User: What surface does this nanobody cover on PurS, the phosphoribosylformylglycinamidine synthase subunit from Alphaproteobacteria?

Target: MTIDVIIDIFPKKEVLNPETEAVKKTLSNLGYKNIDELVLSKQIKLSFKNLNEEDCIYQSKLMCDQILVNTNIQDYEISLLKKD

Starting nanobody: QVQLVESGGGLVQAGGSLKVSCAASGRKLIIILMAWFRQAPGKEREFVSGIELKDDTIYADSVKGRFTISRDNTKNTVSLQMDSLKPEDTAVYYCAASQKLSKHFQREESYYYWGQGTQVTVSS

In silico complex, binder last:
Amino acid sequence: MTIDVIIDIFPKKEVLNPETEAVKKTLSNLGYKNIDELVLSKQIKLSFKNLNEEDCIYQSKLMCDQILVNTNIQDYEISLLKKD
Amino acid sequence: QVQLVESGGGLVQAGGSLKVSCAASGRKLIIILMAWFRQAPGKEREFVSGIELKDDTIYADSVKGRFTISRDNTKNTVSLQMDSLKPEDTAVYYCAASQKLSKHFQREESYYYWGQGTQVTVSS
């Protein structure tokens, strides 16, 4: 039995993200003027064996805090992928 | 689908206490974040307190020391014990929940399920 966890990693709202600003500027220059918000994010999917749902979530949190996320400039959300 | 039902609101005199509760009804799904928000007449809805699955808590500065949030993970119930109530605590109190772990307890965007609210009125 495996449990899948989705980790969404995205820039902190209060921190200027140069890549996002460059993409927004380029899209504006290309004529795309109706974009309200642009967020560049990364998604990591982890598959766990022999762990319960709570432990999968909190192990994923430890991994985020230790290595997967630069918490000075990024935030993350962790969720279970629903499976039967 | 998660449904949230608040209870326990009412009228209380200043300096008094009241406990509001919220039960998540439905399935065996894990609810990771639970929180209380409130909205007074003519004001924007504001964060009151939040609690995550392993009982990490956060409080708005205006209620810290007076309010205590707790949860029962077996019943997916969150409660807010409100002591030393003041007239400015008068508001509709909303229960909110998320099945995602996030560090942003104070943001409404972190919560995907919302109750209909329960009125708390503190008379002077």

Advisor: It covers a helix bearing E53, I57 and Y58 and a strand running from D75 to S79. Numbering is sequential along each chain, with no antibody scheme. Every structure and outcome here comes from computation, not experiment.

User: What does the nanobody substitution E52L do?

Advisor: E52, in CDR2, hydrogen-bonds to target Y58 and rests against it. The variant underperforms in silico, so the start remains the parent sequence. Leucine cannot make that bond and finds no lasting contact, which likely explains the result, along with a lost salt bridge from binder K103 to target D65.

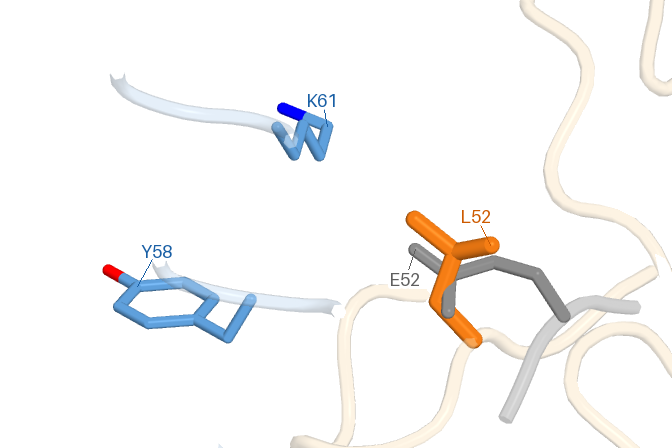
E52L beside target Y58 and K61, with the old side chain gray, the new one orange and target residues blue. Throughout, dashed lines are the polar contacts of just the one model drawn; only those that persist from model to model count as bonds in the text.

User: And K103S, in CDR3?

Advisor: K103 pairs with target D65 and lies against Y76. The modelled interface improves, and this becomes the parent sequence. Serine hydrogen-bonds to D75 and the Y76 backbone, and the two main chains also bond. This close fit to the strand apparently outweighs losing both the salt bridge and binder H104's bond to D75.

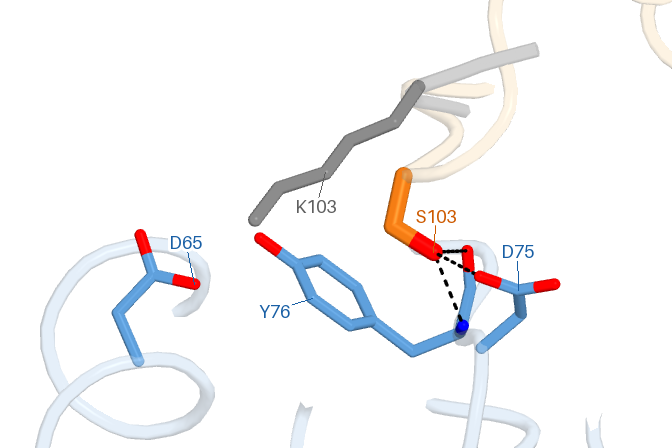
K103S with target D65, D75 and Y76.

User: What about Q99K?

Advisor: Q99, in CDR3, only grazes target I78 and K82. The substitution is predicted to be harmless but no help, and is not kept. Lysine finds no stable partner, suggesting a peripheral position.

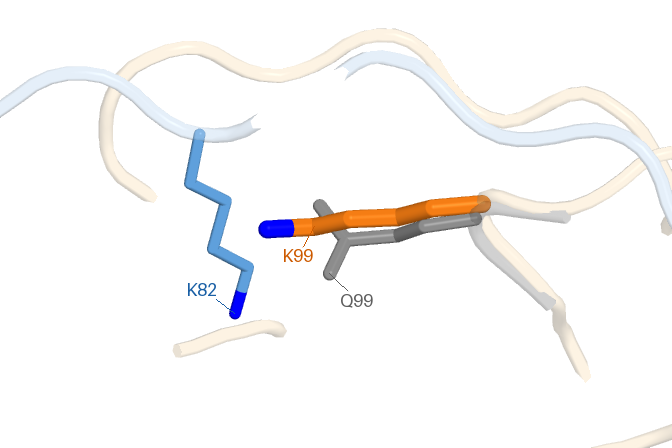
Q99K near target K82.

User: How does K28E/I30M/K100R fare?

Advisor: In CDR1, K28 has no regular contact and I30 meets target E53; CDR3's K100 bridges to E77 and touches S79. The modelled interface is about as good as before, so the parent sequence stays. M30 adds E54, while binder L53 leaves Y58. Arginine preserves the E77 bridge, so either positive side chain may serve.

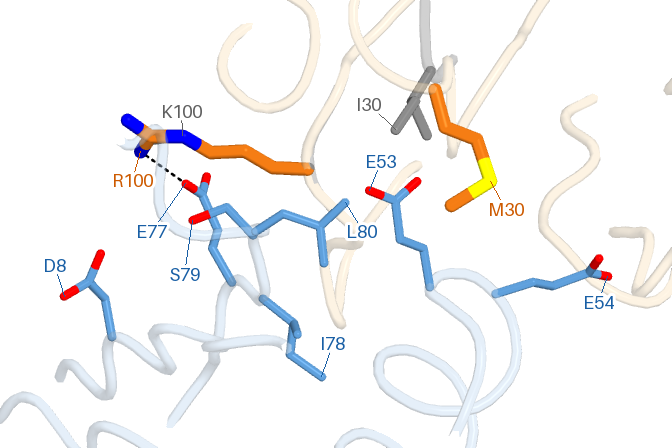
K100R and I30M with target residues including E53, E54, E77 and S79.

User: Next round, I30P/S103P/Y112A?

Advisor: I30 touches target E53, S103 bonds to D75 and Y76, and CDR3's Y112 hydrogen-bonds to E77. The set is computed to be unfavorable and is dropped. P30 reaches L80, but P103's strand bonds vanish, as do the Y112 bond and binder R107's salt bridge to E14. Proline lacks both a hydroxyl and a backbone NH, a plausible part of the cost.

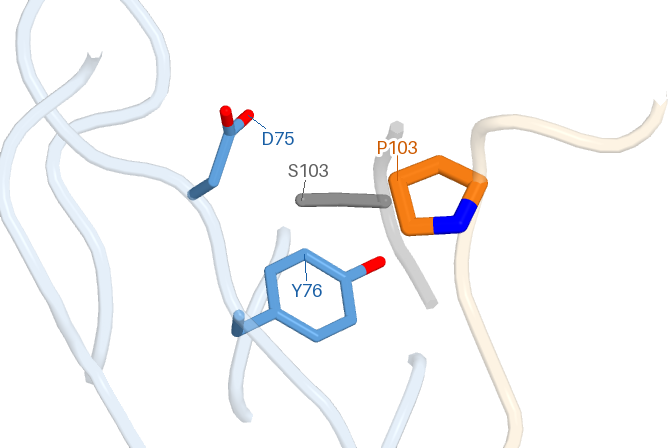
S103P beside target D75 and Y76.

User: And I30P/I32L/E52L?

Advisor: I30 sits against target E53 and CDR1's I32 against I57, while E52 now only brushes K61. This combination outperforms the parent sequence in silico and replaces it. P30 moves onto L80, a hydrophobic match, and L32 keeps I57. E52L may be tolerable now because the Y58 bond is already gone, but no single substitution can take the credit.

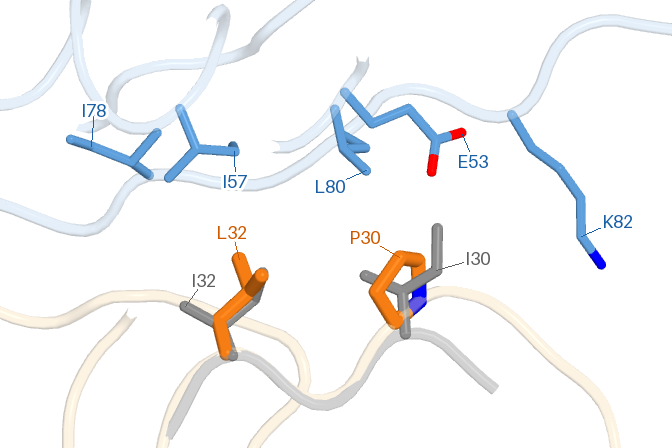
I30P and I32L with target residues including E53, I57 and L80.

User: What comes of K54R/S103M/Y112K?

Advisor: K54, in CDR2, contacts target E54, S103 holds the strand, and Y112 skims E77. The modelled interface deteriorates sharply, and none is kept. R54 gains a salt bridge to D55, but K112 has no partner and binder L101 loses I57. M103 lies against T71, D75 and Y76 without serine's hydrogen bonds, probably a poor trade.

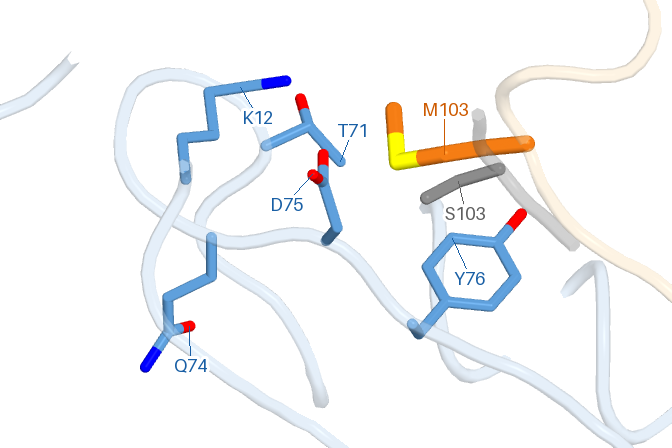
S103M among target residues including T71, D75 and Y76.

User: How about K28W/K100L/S103Y?

Advisor: K28 is free of the target, K100 pairs with E77, and S103 bonds to D75 and Y76. The set is predicted to be severely harmful and is discarded. No reliable pose emerges, so the contacts are unknown. Removing the charge at 100 and crowding 103 are both possible causes.

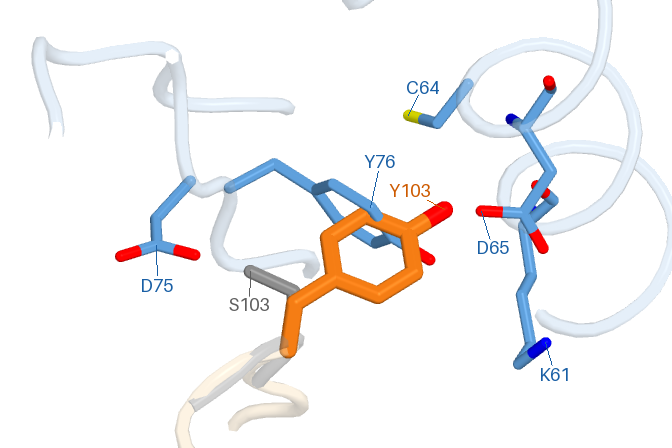
S103Y laid onto the parent sequence's pose, near target K61, D65, D75 and Y76.

User: And L29G/L53I/S103P?

Advisor: CDR1's L29 grazes target L80, CDR2's L53 lies on I57 and Y58, and S103 bonds to the strand. This variant underperforms in silico and is set aside. G29 loses contact, while I53 retains both helix partners. P103 still touches Y76, but its missing hydrogen bonds are the likeliest cost.

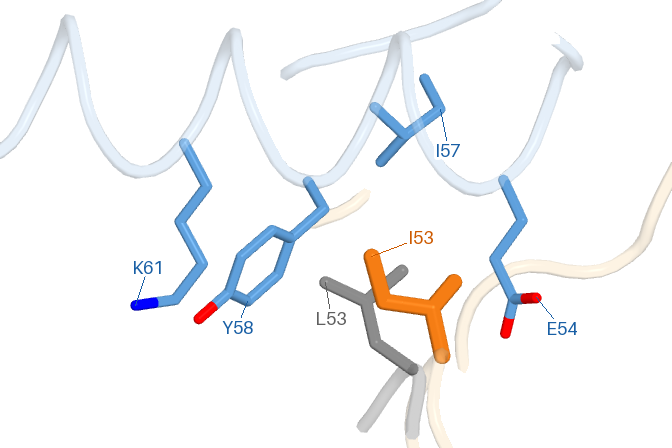
L53I against target E54, I57, Y58 and K61.

User: What does Q99S/S102D/H104N do to CDR3?

Advisor: Q99 and S102 lightly touch the target strand, while H104 rests on F10 and D75 and hydrogen-bonds to E77. The round is computed to be unfavorable, leaving the parent sequence in place. S99 loses contact and N104 only grazes D75. D102 puts a negative charge beside E77, so repulsion may add to the loss of histidine's contacts.

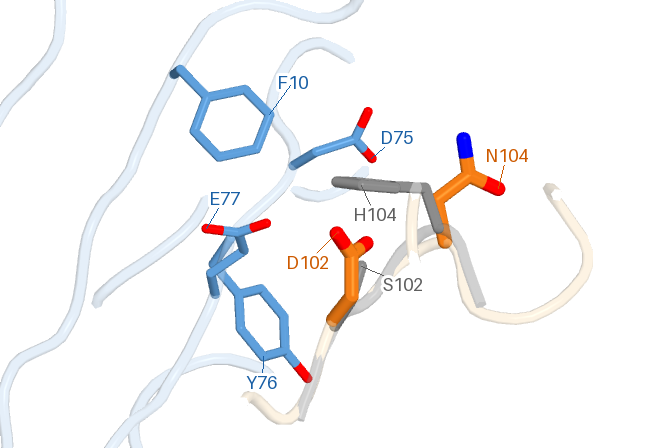
H104N and S102D with target F10, D75, Y76 and E77.

User: And L101N/S102T/R107K, in the same loop?

Advisor: L101 nestles against target I57, K61 and I78 and bonds to the I78 backbone. S102 skims Y76 and E77, and R107 bridges to E14. These substitutions are predicted to be very harmful and are not adopted. T102 gains a bond to Y76's backbone, but K107 loses E14. N101 keeps the backbone bond and I57 yet stops packing against K61 and I78, probably because a polar amide suits that greasy patch poorly.

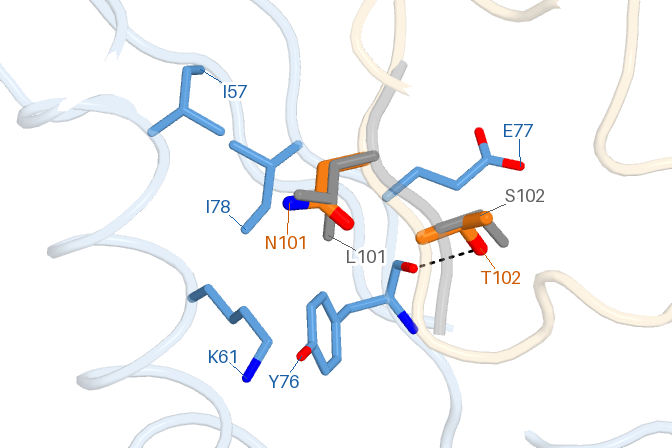
L101N and S102T with target I57, K61, Y76, E77 and I78.

User: What happens with K28G/L53I/D56E?

Advisor: K28 and CDR2's D56 have no lasting contacts, and L53 covers target I57 and Y58. The modelled interface improves, giving a new parent sequence. I53 keeps the same partners, E56 just reaches K61, and binder K54 regains Y58. Such small shifts do not clearly explain the gain.

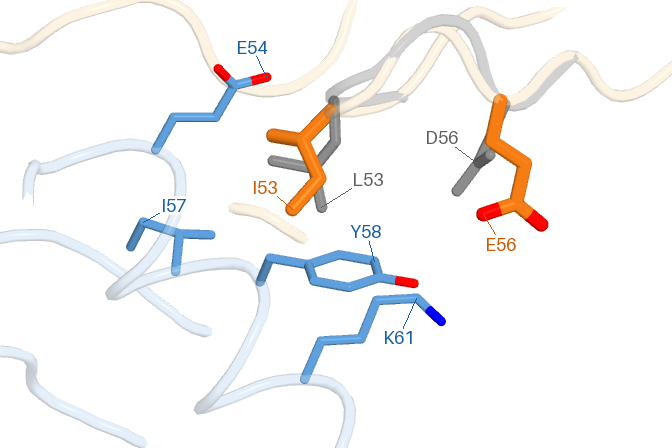
L53I and D56E with target E54, I57, Y58 and K61.

User: Then L29F/L32T/R107Y?

Advisor: L29 now rests on target L80, L32 on I57, and R107 pairs with E14. The trio underperforms in silico and goes no further. F29 spreads over L80, L81 and K82, but T32 nearly loses I57, and Y107 swaps the salt bridge for contact with K13. Those losses presumably outweigh the wider coverage.

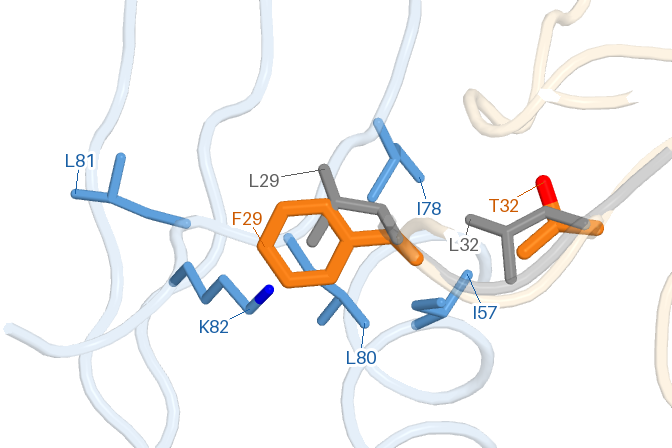
L29F and L32T with target I57, I78, L80, L81 and K82.

User: And P30S/L101F/E109I?

Advisor: P30 contacts target L80, L101 sits among I57, K61 and I78, and CDR3's E109 brushes K13. The set is computed to be neutral, so the parent sequence stands. S30 loosens from L80 and I109 has no partner. F101 trades I57 for Y76 while holding K61 and I78, suggesting room for another hydrophobic side chain.

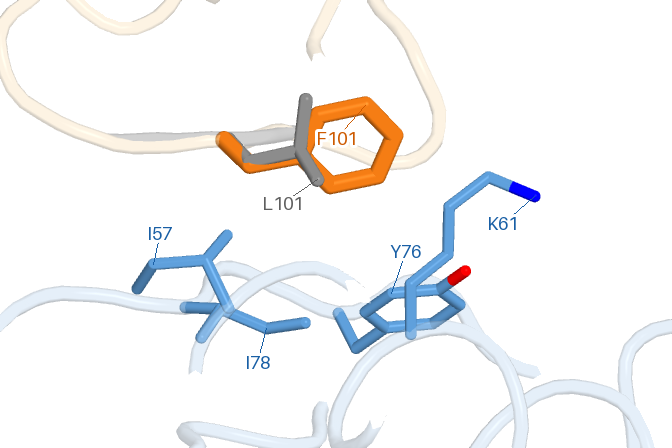
L101F with target I57, K61, Y76 and I78.

User: What about I53V/S102G/H104W?

Advisor: I53 covers target I57 and Y58, S102 skims the strand, and H104 engages F10, D75 and E77. The variant is predicted to be harmful and is not retained. V53 holds the helix and G102's contacts change little, but W104 only grazes D75 and binder L101 stops packing against I78. Tryptophan may fit histidine's site poorly.

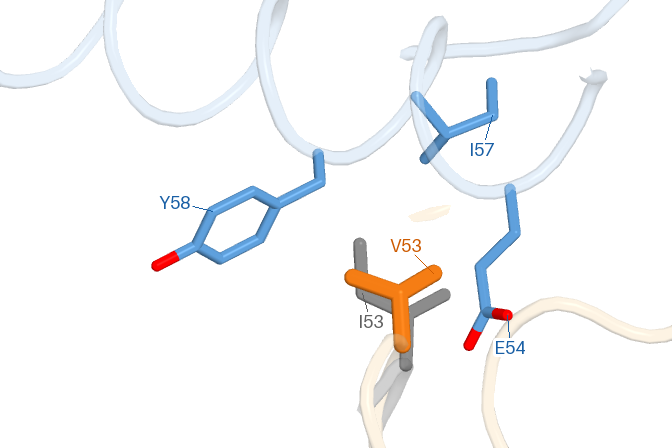
I53V against target E54, I57 and Y58.

User: And L29G/S103P/Y112A?

Advisor: L29 lies on target L80, S103 bonds to D75 and Y76, and Y112 brushes E77. The modelled interface deteriorates greatly, and the parent sequence is unchanged. G29 and A112 make no stable contact, and binder H104 trades F10 and E77 for a bond to D75. Proline again removes the strand bonds at 103, a likely contributor.

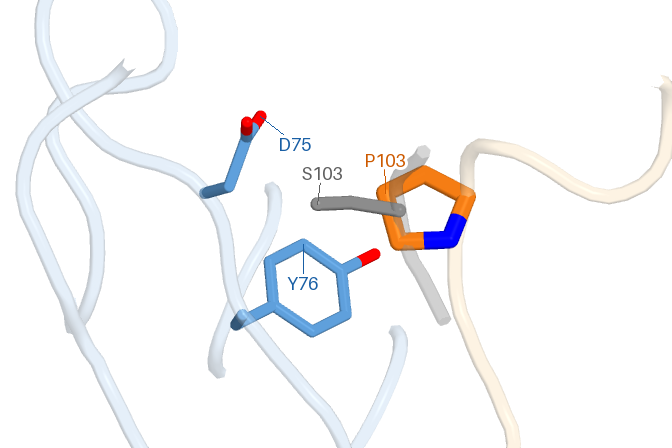
S103P next to target D75 and Y76.

User: Which design is best overall?

Advisor: The one carrying K28G/I30P/I32L/E52L/L53I/D56E/K103S. It far outperforms the start in silico, with a confidently predicted interface.

Final nanobody: QVQLVESGGGLVQAGGSLKVSCAASGRGLPILLMAWFRQAPGKEREFVSGILIKDETIYADSVKGRFTISRDNTKNTVSLQMDSLKPEDTAVYYCAASQKLSSHFQREESYYYWGQGTQVTVSS

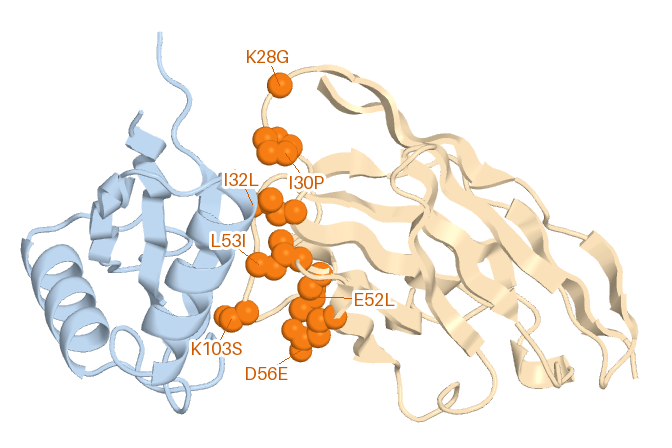
The final complex, with the target pale blue, the binder pale orange and side chains that differ from the start as orange spheres.

User: What does this target want from a binder?

Advisor: The predictions favor a CDR3 hydrogen-bonded along the target strand, with main-chain bonds from binder 101 to I78 and from 103 to Y76. Serine at 103, which also bonds to D75, is the only gain isolated by a single substitution. They also favor leucine or phenylalanine at 101, lysine or arginine at 100 facing E77, histidine at 104 against F10, and arginine at 107 facing E14. Nonpolar side chains at 29 and 30 cover target L80, and those at 32 and 53 cover I57, with 53 also reaching Y58.

The predictions disfavor proline or bulky residues at 103, a polar residue at 101, a negative charge beside E77, and losing H104 or R107, though these warnings all rest on combined substitutions.